# Fitting a minibinder to a winged helix-turn-helix regulator

A lone cysteine sits on the last helix of the target, a winged helix-turn-helix transcriptional regulator from an Acholeplasmataceae bacterium. The site around it mixes nonpolar side chains with glutamates, and an 80-residue minibinder is modelled against this surface.

Target sequence: MIMNRVVERSVSILKALGDLTRFRIIKLLSETEYSVSDIARELNMTQSAISHQLKVLKDNELVKSERRGKEVFYSLYDDHVEVILEQICNHASHGKYE

Starting binder: MSEEEALRIVRSALKEILERAGSATVREVAEELARMPEFEGYLIFTLFRYVKKVAREAGVKGSKKSPPRLLASGDMRFNY

The predicted pose of the binder on its target:
């Protein structure tokens, strides 16, 4: 019963990561926190498009948000997400990505 | 090299960079680290994690900008 829920959540997380735009967002946030407007600027997309993608990531506990005045800032959810990204990229490469 | 050895190098480098430049983003510090022979073959994302970890340990404060800049201050404490 508990194991089935873990499997379902794992697949949901993998589906959330399996999108190029969402993966680019996660990679950017691995550097530091960013506001929605700054993420949009870095990826050359609209804030609306970025916010939609961030909701998918947040629903999967891959990112977290914090309101600071009029801005909402996003960061990776926790250290587990940082390690997951690192392991995925290590497996996909021989340490050659910049 | 072990993570502990890597973090010692990062502590020394971060201290030197901040003392020299006054401030730097995590990306700027990680890019300097990536040019060091000791970090040949390391993914930049690993270096981001190391820089963030060392900055937290040392009490390095971030600016209120986006992206935040790590700020040199008298309050920094690097374990040496």
């Amino acid at each position: 019963m508990i194991m089935n829920r873990v499997v379902e959540r794992s697949v949901s997380i993998l589906k959330a990561l399996g999108d190029l735009t969402r993966f680019r967002i996660i990679k950017l946030l691995s550097e530091t926190e960013y506001s929605v407007s700054d993420i949009a600027r870095e990826l050359n997309m609209t804030q609306s498009a970025i916010s939609h993608q961030l909701k998918v990531l947040k629903d999967n506990e891959l990112v977290k948000s914090e309101r600071r005045g009029k801005e909402v800032f996003y960061s990776l959810y926790d250290d587990h997400v940082e390690v997951i990204l690192e392991q995925i990229c290590n497996h996909a490469s021989h340490g050659k990505y910049e | 090299m072990s993570e502990e050895e890597a973090l010692r190098i990062v502590r020394s480098a971060l201290k030197e960079i901040l003392e020299r430049a006054g401030s730097a983003t995590v990306r700027e510090v990680a890019e300097e680290l990536a040019r060091m022979p000791e970090f040949e073959g390391y993914l930049i994302f690993t270096l981001f994690r190391y820089v963030k970890k060392v900055a937290r340990e040392a009490g390095v404060k971030g600016s209120k900008k986006s992206p935040p800049r790590l700020l040199a201050s008298g309050d920094m404490r690097f374990n040496y």

All structures here are computed, and every verdict on binding describes a predicted interface that no experiment has tested. Each design adds substitutions to the running best, initially the starting binder, and they carry forward only if that design takes its place.

## The binder's third helix and nearby loops

Design 1 makes L43Y/K52I. The binder's Leu43, in the loop before its third helix, rests against target Cys89 and Asn90. Lys52, on that helix, forms a hydrogen bond to the backbone of target Ser30 and a salt bridge with Glu82. On the prediction, I'd call L43Y/K52I a loser for binding the target. The variant cannot be placed reliably, so its contacts are unknown. Isoleucine cannot supply lysine's polar interactions, which may explain the loss, though the tyrosine could also contribute.

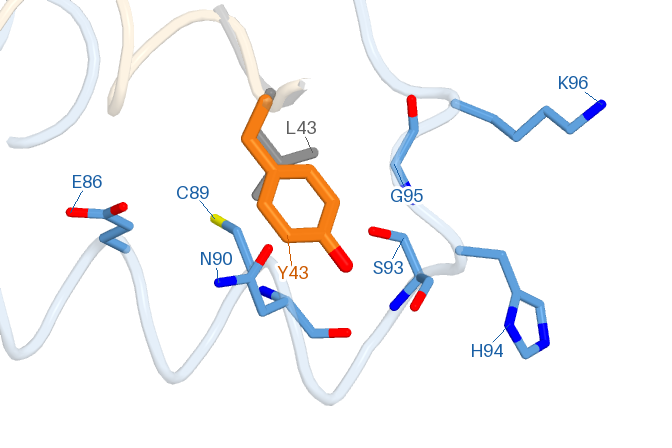
L43Y is overlaid on the earlier pose near target Cys89, Asn90 and Ser93, with the old side chain gray, the new one orange and target residues blue. Here and below, any dashes link polar atoms that lie close in one sampled model; the discussion ignores those that don't recur across predictions.

Design 2 makes L43S/F48N, replacing the same leucine along with Phe48, a third-helix residue lying against target Glu31. The binder with L43S/F48N is predicted to outbind the running best, and both substitutions carry forward. Ser43 only grazes the target, while Asn48 keeps the Glu31 contact and hydrogen-bonds to target Ser30. Elsewhere, binder Arg27 gains a salt bridge with target Glu42 and binder Phe45 reaches target Phe23 and Ser30, although binder Thr46 loses its hydrogen bond to target Glu86. A small amide plausibly suits this polar spot better than an aromatic ring, but neither substitution is tested alone.

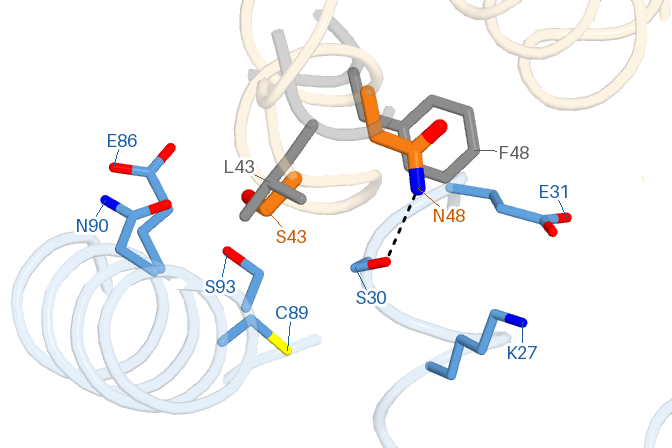
L43S/F48N is shown with target Ser30, Glu31, Cys89 and Asn90.

Design 3 makes F45L/R49Y on the third helix. Phe45 nestles among target Phe23, Ile26, Lys27, Ser30, Leu85, Glu86 and Cys89, and binder Arg49 forms a salt bridge with Glu86. With F45L/R49Y included, the binder is expected to underperform the running best. No dependable pose emerges. Leucine may fill the pocket less fully, and tyrosine lacks the charge that complements the glutamate.

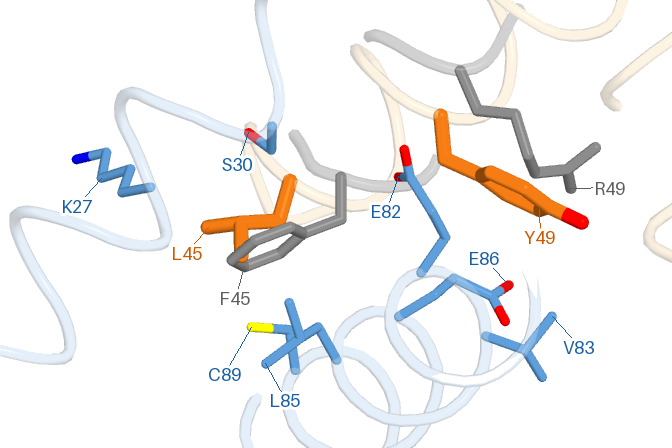
F45L/R49Y is shown with target Lys27, Leu85, Glu86 and Cys89.

Design 4 makes N48F/P68G. Asn48 hydrogen-bonds to target Ser30, and Pro68, in the loop after the binder's third helix, touches target Thr32. The computed outcome of N48F/P68G for engagement of the target is a loss. Phe48 touches Glu31 but offers no bond to Ser30, while the Gly68 backbone hydrogen-bonds to Thr32. The contacts with target Glu42 and Phe23 gained in design 2 disappear. This reversal suggests that Asn48 helps seat the binder, although a more flexible glycine loop may also cost something.

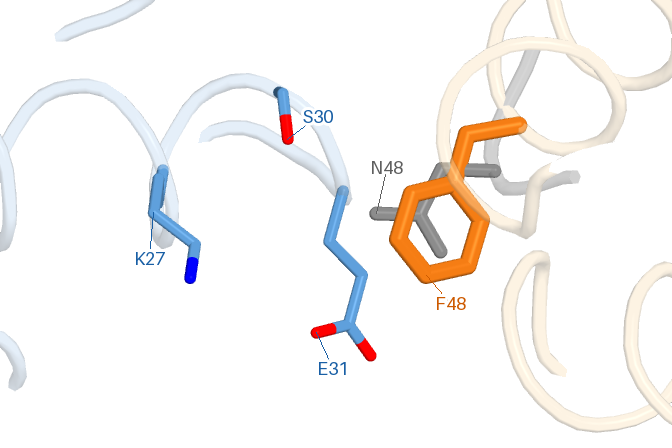
N48F is shown with target Lys27, Ser30 and Glu31.

Design 5 makes S43L/K52R. Ser43 brushes target Glu86, Cys89 and Asn90, while binder Lys52 links target Glu82 and the Ser30 backbone. I'd call S43L/K52R a predicted loser for binding. Leu43 makes fuller contact than serine, and Arg52 keeps the salt bridge but drops the backbone hydrogen bond. Binder Phe45 also loses touch with Glu86. Lysine's geometry may matter as well as its charge, or the leucine may shift the helix unfavorably.

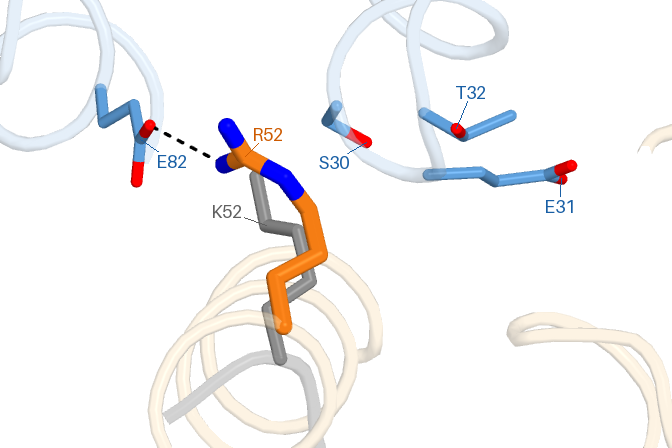
K52R is shown with target Ser30 and Glu82.

## The Glu31 edge and the pocket beside Cys89

Design 6 makes V26I/M36R. Val26, on the binder's second helix, leans on target Glu31, and Met36, in a binder loop, has no lasting target contact. The binder with V26I/M36R roughly matches the running best in predicted binding, and the pair is not kept. The isoleucine still meets Glu31, Arg36 finds no partner, and binder Ser66 loses contact with target Phe73. The substitutions seem to offer the target little that is new.

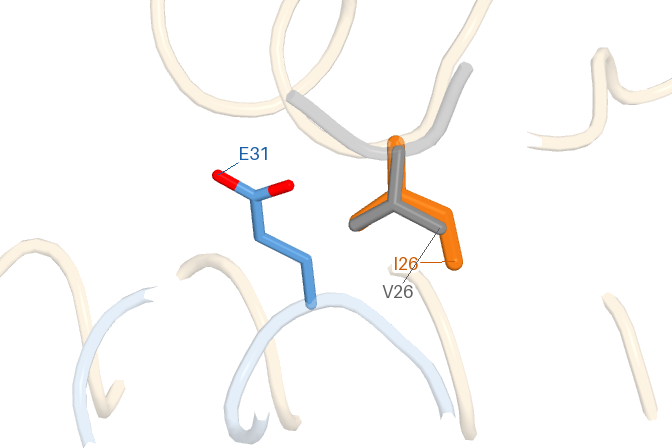
V26I is shown beside target Glu31.

Design 7 makes F45W/K52S, changing the ring in the pocket beside target Cys89 and the lysine that holds target Ser30 and Glu82. As long as this pair is included, the binder is expected to fall far short of the running best. Its position on the target is unresolved. Tryptophan may be too bulky for the pocket, and serine is uncharged and probably too short to stand in for lysine.

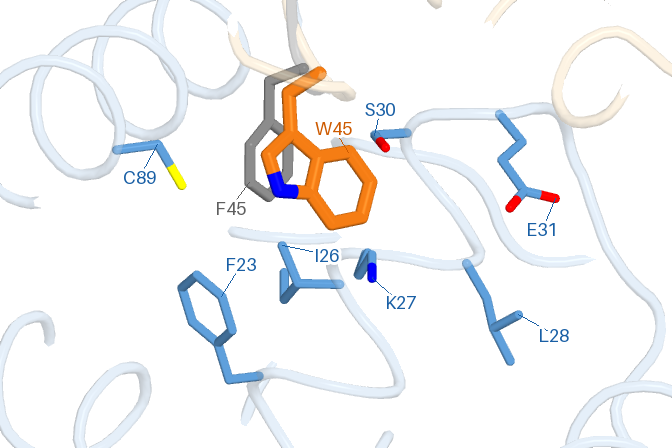
F45W is overlaid on the earlier pose among target Phe23, Ile26, Lys27 and Cys89.

Design 8 makes V26F/F45M/T46D/S66D. Val26 touches target Glu31, Phe45 fills the pocket, and Thr46 skims target Glu86 and Asn90. In the binder's loop, Ser66 hydrogen-bonds to target Asp38 and the Ser35 backbone and touches Phe73. The predicted outcome for engagement of the target is a large loss. With no trustworthy pose, the cause is uncertain. Both new aspartates would sit near acidic target residues, so repulsion is plausible, as is a poorer pocket fit for methionine.

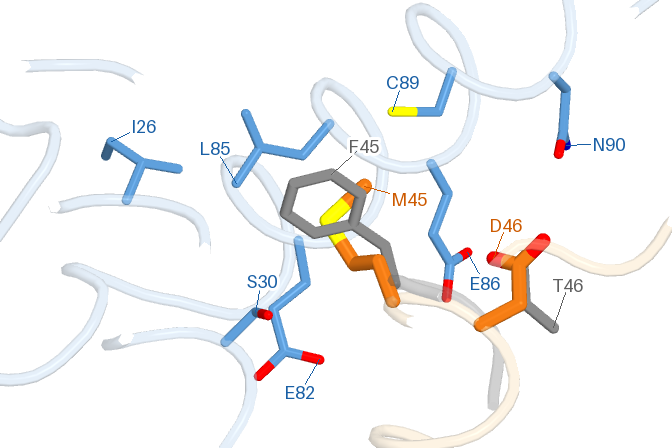
F45M/T46D is overlaid on the earlier pose near target Leu85, Glu86, Cys89 and Asn90.

## Charged contacts from the wing to the helices

Design 9 makes S63D/S66R in the loop after the third helix. Ser63 has no regular target partner, whereas Ser66 bonds to target Ser35 and Asp38. I'd call S63D/S66R a winner for predicted binding by a wide margin, and it becomes the running best. Arg66 trades serine's hydrogen bonds for salt bridges with target Asp38 and with Glu71, on the strands that form the target's wing. Binder Ile44 now meets target Lys27, while binder Pro68 leaves target Thr32. A long, positive side chain spanning these acids is the likeliest explanation, although Asp63, which stays off the target, could help indirectly.

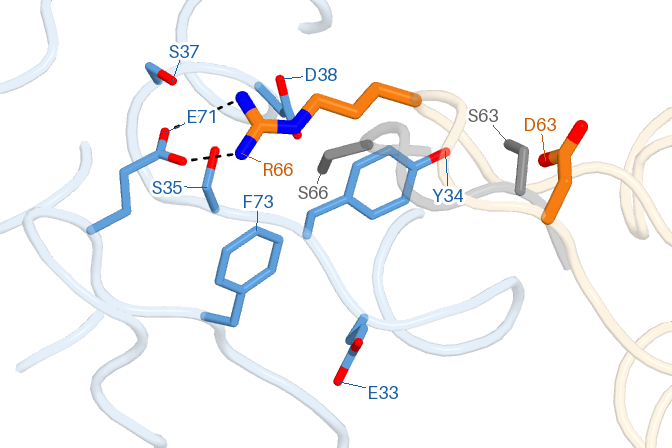
S63D/S66R is shown with target Ser35, Asp38, Glu71 and Phe73.

Design 10 makes I44Y/N48P/R49I/K52R along the third helix. The old residues touch target Lys27, Ser30, Glu86 and Glu82, respectively. The binder with these substitutions is predicted to underperform the running best severely. It finds no convincing pose. Proline can disrupt a helix and cannot reproduce asparagine's hydrogen bond, and isoleucine cannot form a salt bridge, so several causes are possible.

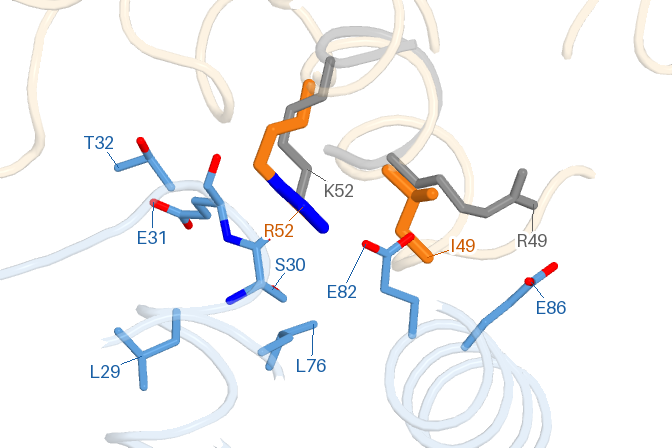
R49I/K52R is shown with target Ser30, Glu82 and Glu86.

Design 11 makes R27E/I44F/F45Y/N48S. Arg27, on the binder's second helix, pairs with target Glu31 and Glu42. Binder Ile44 lies against target Lys27, Phe45 occupies the pocket, and Asn48 bonds to target Ser30. With this set included, the binder is expected to trail the running best by a long way. No contacts can be assigned with confidence. The charge reversal probably repels the glutamates, and tyrosine may push a hydroxyl into largely nonpolar surroundings.

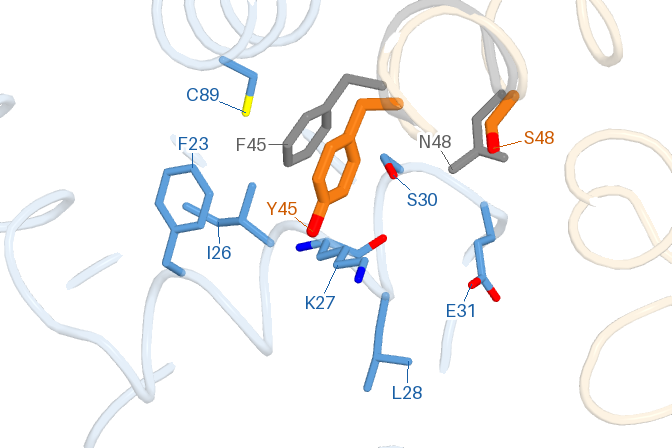
F45Y/N48S is overlaid on the earlier pose near target Phe23, Lys27, Ser30 and Glu31.

## The periphery and center of the interface

Design 12 makes V26I/V51I/G62T/K65S. Val26 touches target Glu31, while Val51 on the binder's third helix and Gly62 and Lys65 in the following loop make no consistent target contact. The computed outcome for engagement of the target is an improvement, and all four substitutions carry forward. Binder Ile26 keeps the Glu31 contact and the others remain off the interface, so the contacts do not explain the gain. V26I also appears in the neutral design 6, which hints that the other substitutions matter, perhaps through the binder's own packing or loop shape.

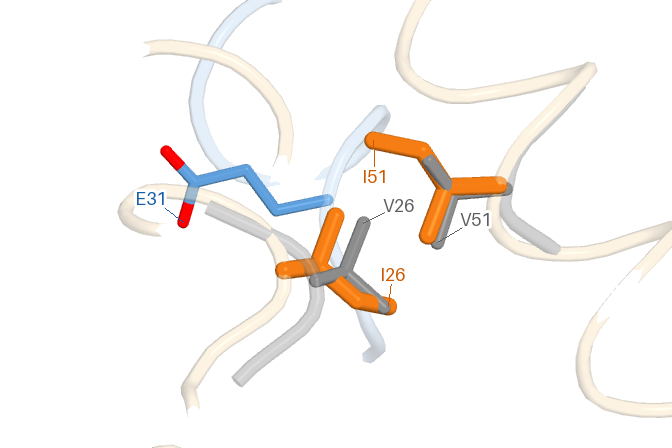
V26I/V51I is shown with target Glu31.

Design 13 makes S43Q/N48F/T62V/R66D. Ser43 lightly touches the target's last helix, Asn48 bonds to target Ser30, Thr62 is off the interface, and Arg66 bridges target Asp38 and Glu71. I'd call this set a heavy loser for predicted binding. The model cannot settle on a placement. Aspartate at position 66 would face like charges, and Phe48 repeats a substitution from the weaker design 4, so both are reasonable suspects.

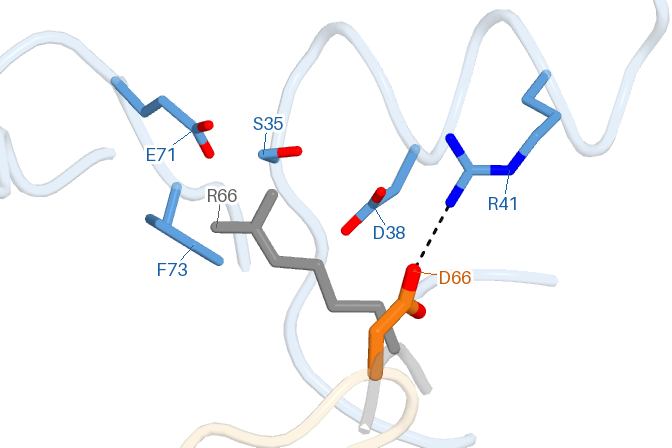
R66D is shown with target Asp38, Arg41 and Glu71.

Design 14 makes F45Y/R49L, changing the pocket residue and the arginine paired with target Glu86. The binder with F45Y/R49L falls far below the running best in computed binding. Its pose is too uncertain to interpret. Burying a hydroxyl without a partner and removing a salt bridge could each be costly, and this design cannot separate them.

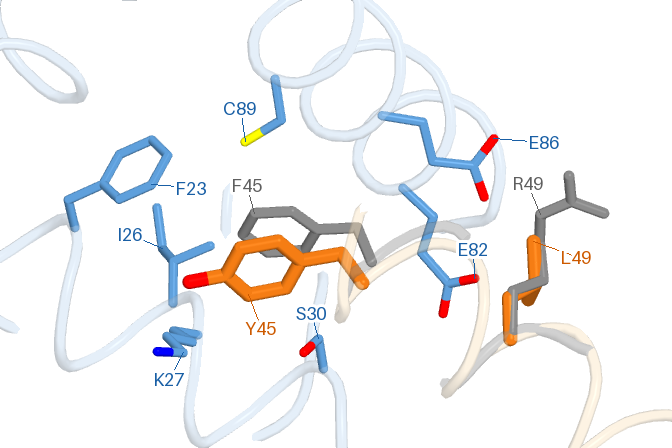
F45Y/R49L is overlaid on the earlier pose near target Phe23, Ile26, Glu86 and Cys89.

Design 15 makes K52E/P67H. Lys52 engages target Ser30 and Glu82, and Pro67, in the binder's loop, rests on target Tyr34. As long as K52E/P67H is included, the binder is predicted to do much worse than the running best. No reliable complex results. Glutamate probably turns attraction to Glu82 into repulsion, and losing proline may loosen the loop that carries Arg66.

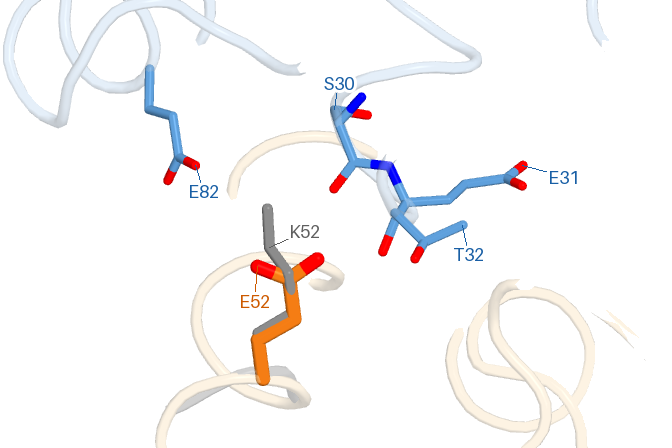
K52E is overlaid on the earlier pose near target Ser30 and Glu82.

Design 16 makes I26N/G41A/F45Q/R66H. Binder Ile26 touches target Glu31, and the loop residue Gly41 just reaches target Asn90 and Ser93. Phe45 fills the pocket, and Arg66 pairs with target Asp38 and Glu71. The modelled outcome for engagement of the target is a large loss. Gln45 still meets target Leu85, Glu86 and Cys89 but misses the pocket's opposite wall, including Phe23. His66 hydrogen-bonds to Asp38 without any salt bridge, Asn26 bonds to the Glu31 backbone, and Ala41 has no stable contact. The new hydrogen bonds apparently cannot make up for the lost packing and charge pairing.

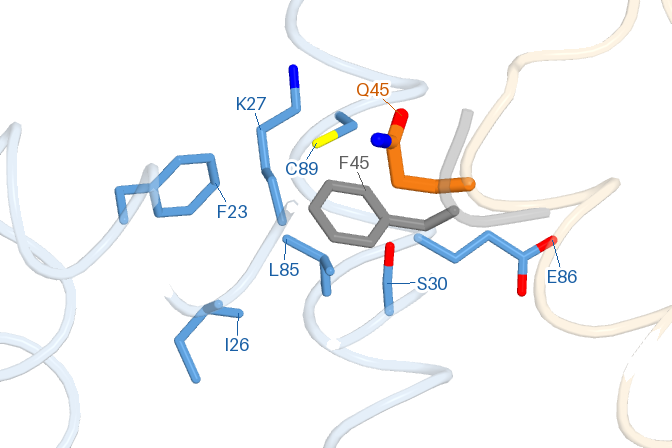
F45Q is shown among target Phe23, Ile26, Leu85, Glu86 and Cys89.

## The whole interface

The overall best is design 12, which differs from the start by V26I/L43S/F48N/V51I/G62T/S63D/K65S/S66R. Its interface is modelled with confidence, and its predicted binding is far better than that of the starting binder.

Final binder: MSEEEALRIVRSALKEILERAGSATIREVAEELARMPEFEGYSIFTLNRYIKKVAREAGVKTDKSRPPRLLASGDMRFNY

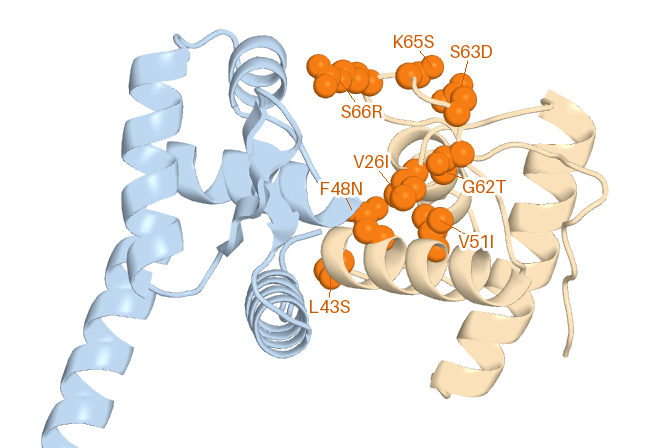
The final complex is shown with the target pale blue, the binder pale orange and the side chains that differ from the start as orange spheres.

The predictions favor a nonpolar center flanked by positive charge. Binder Phe45 supplies that center, reaching from target Phe23 and Ile26 across to Leu85 and Cys89. Every design with leucine, methionine, tryptophan, tyrosine or glutamine there fares worse, though always alongside other substitutions.

Around it, the favored binder answers the target's acids: Arg27 pairs with target Glu31 and Glu42, Arg49 with Glu86, Lys52 with Glu82, and Arg66 with Asp38 and Glu71. Lysine at position 52 and a small polar asparagine at 48 also hydrogen-bond to target Ser30. Binder Ile26, Ile44 and Pro67 add packing at the edges, and a small serine suffices at 43.

The predictions argue against acidic residues opposite the target's carboxylates, an aromatic ring at position 48, and giving up pocket packing or salt bridges in exchange for extra hydrogen bonds.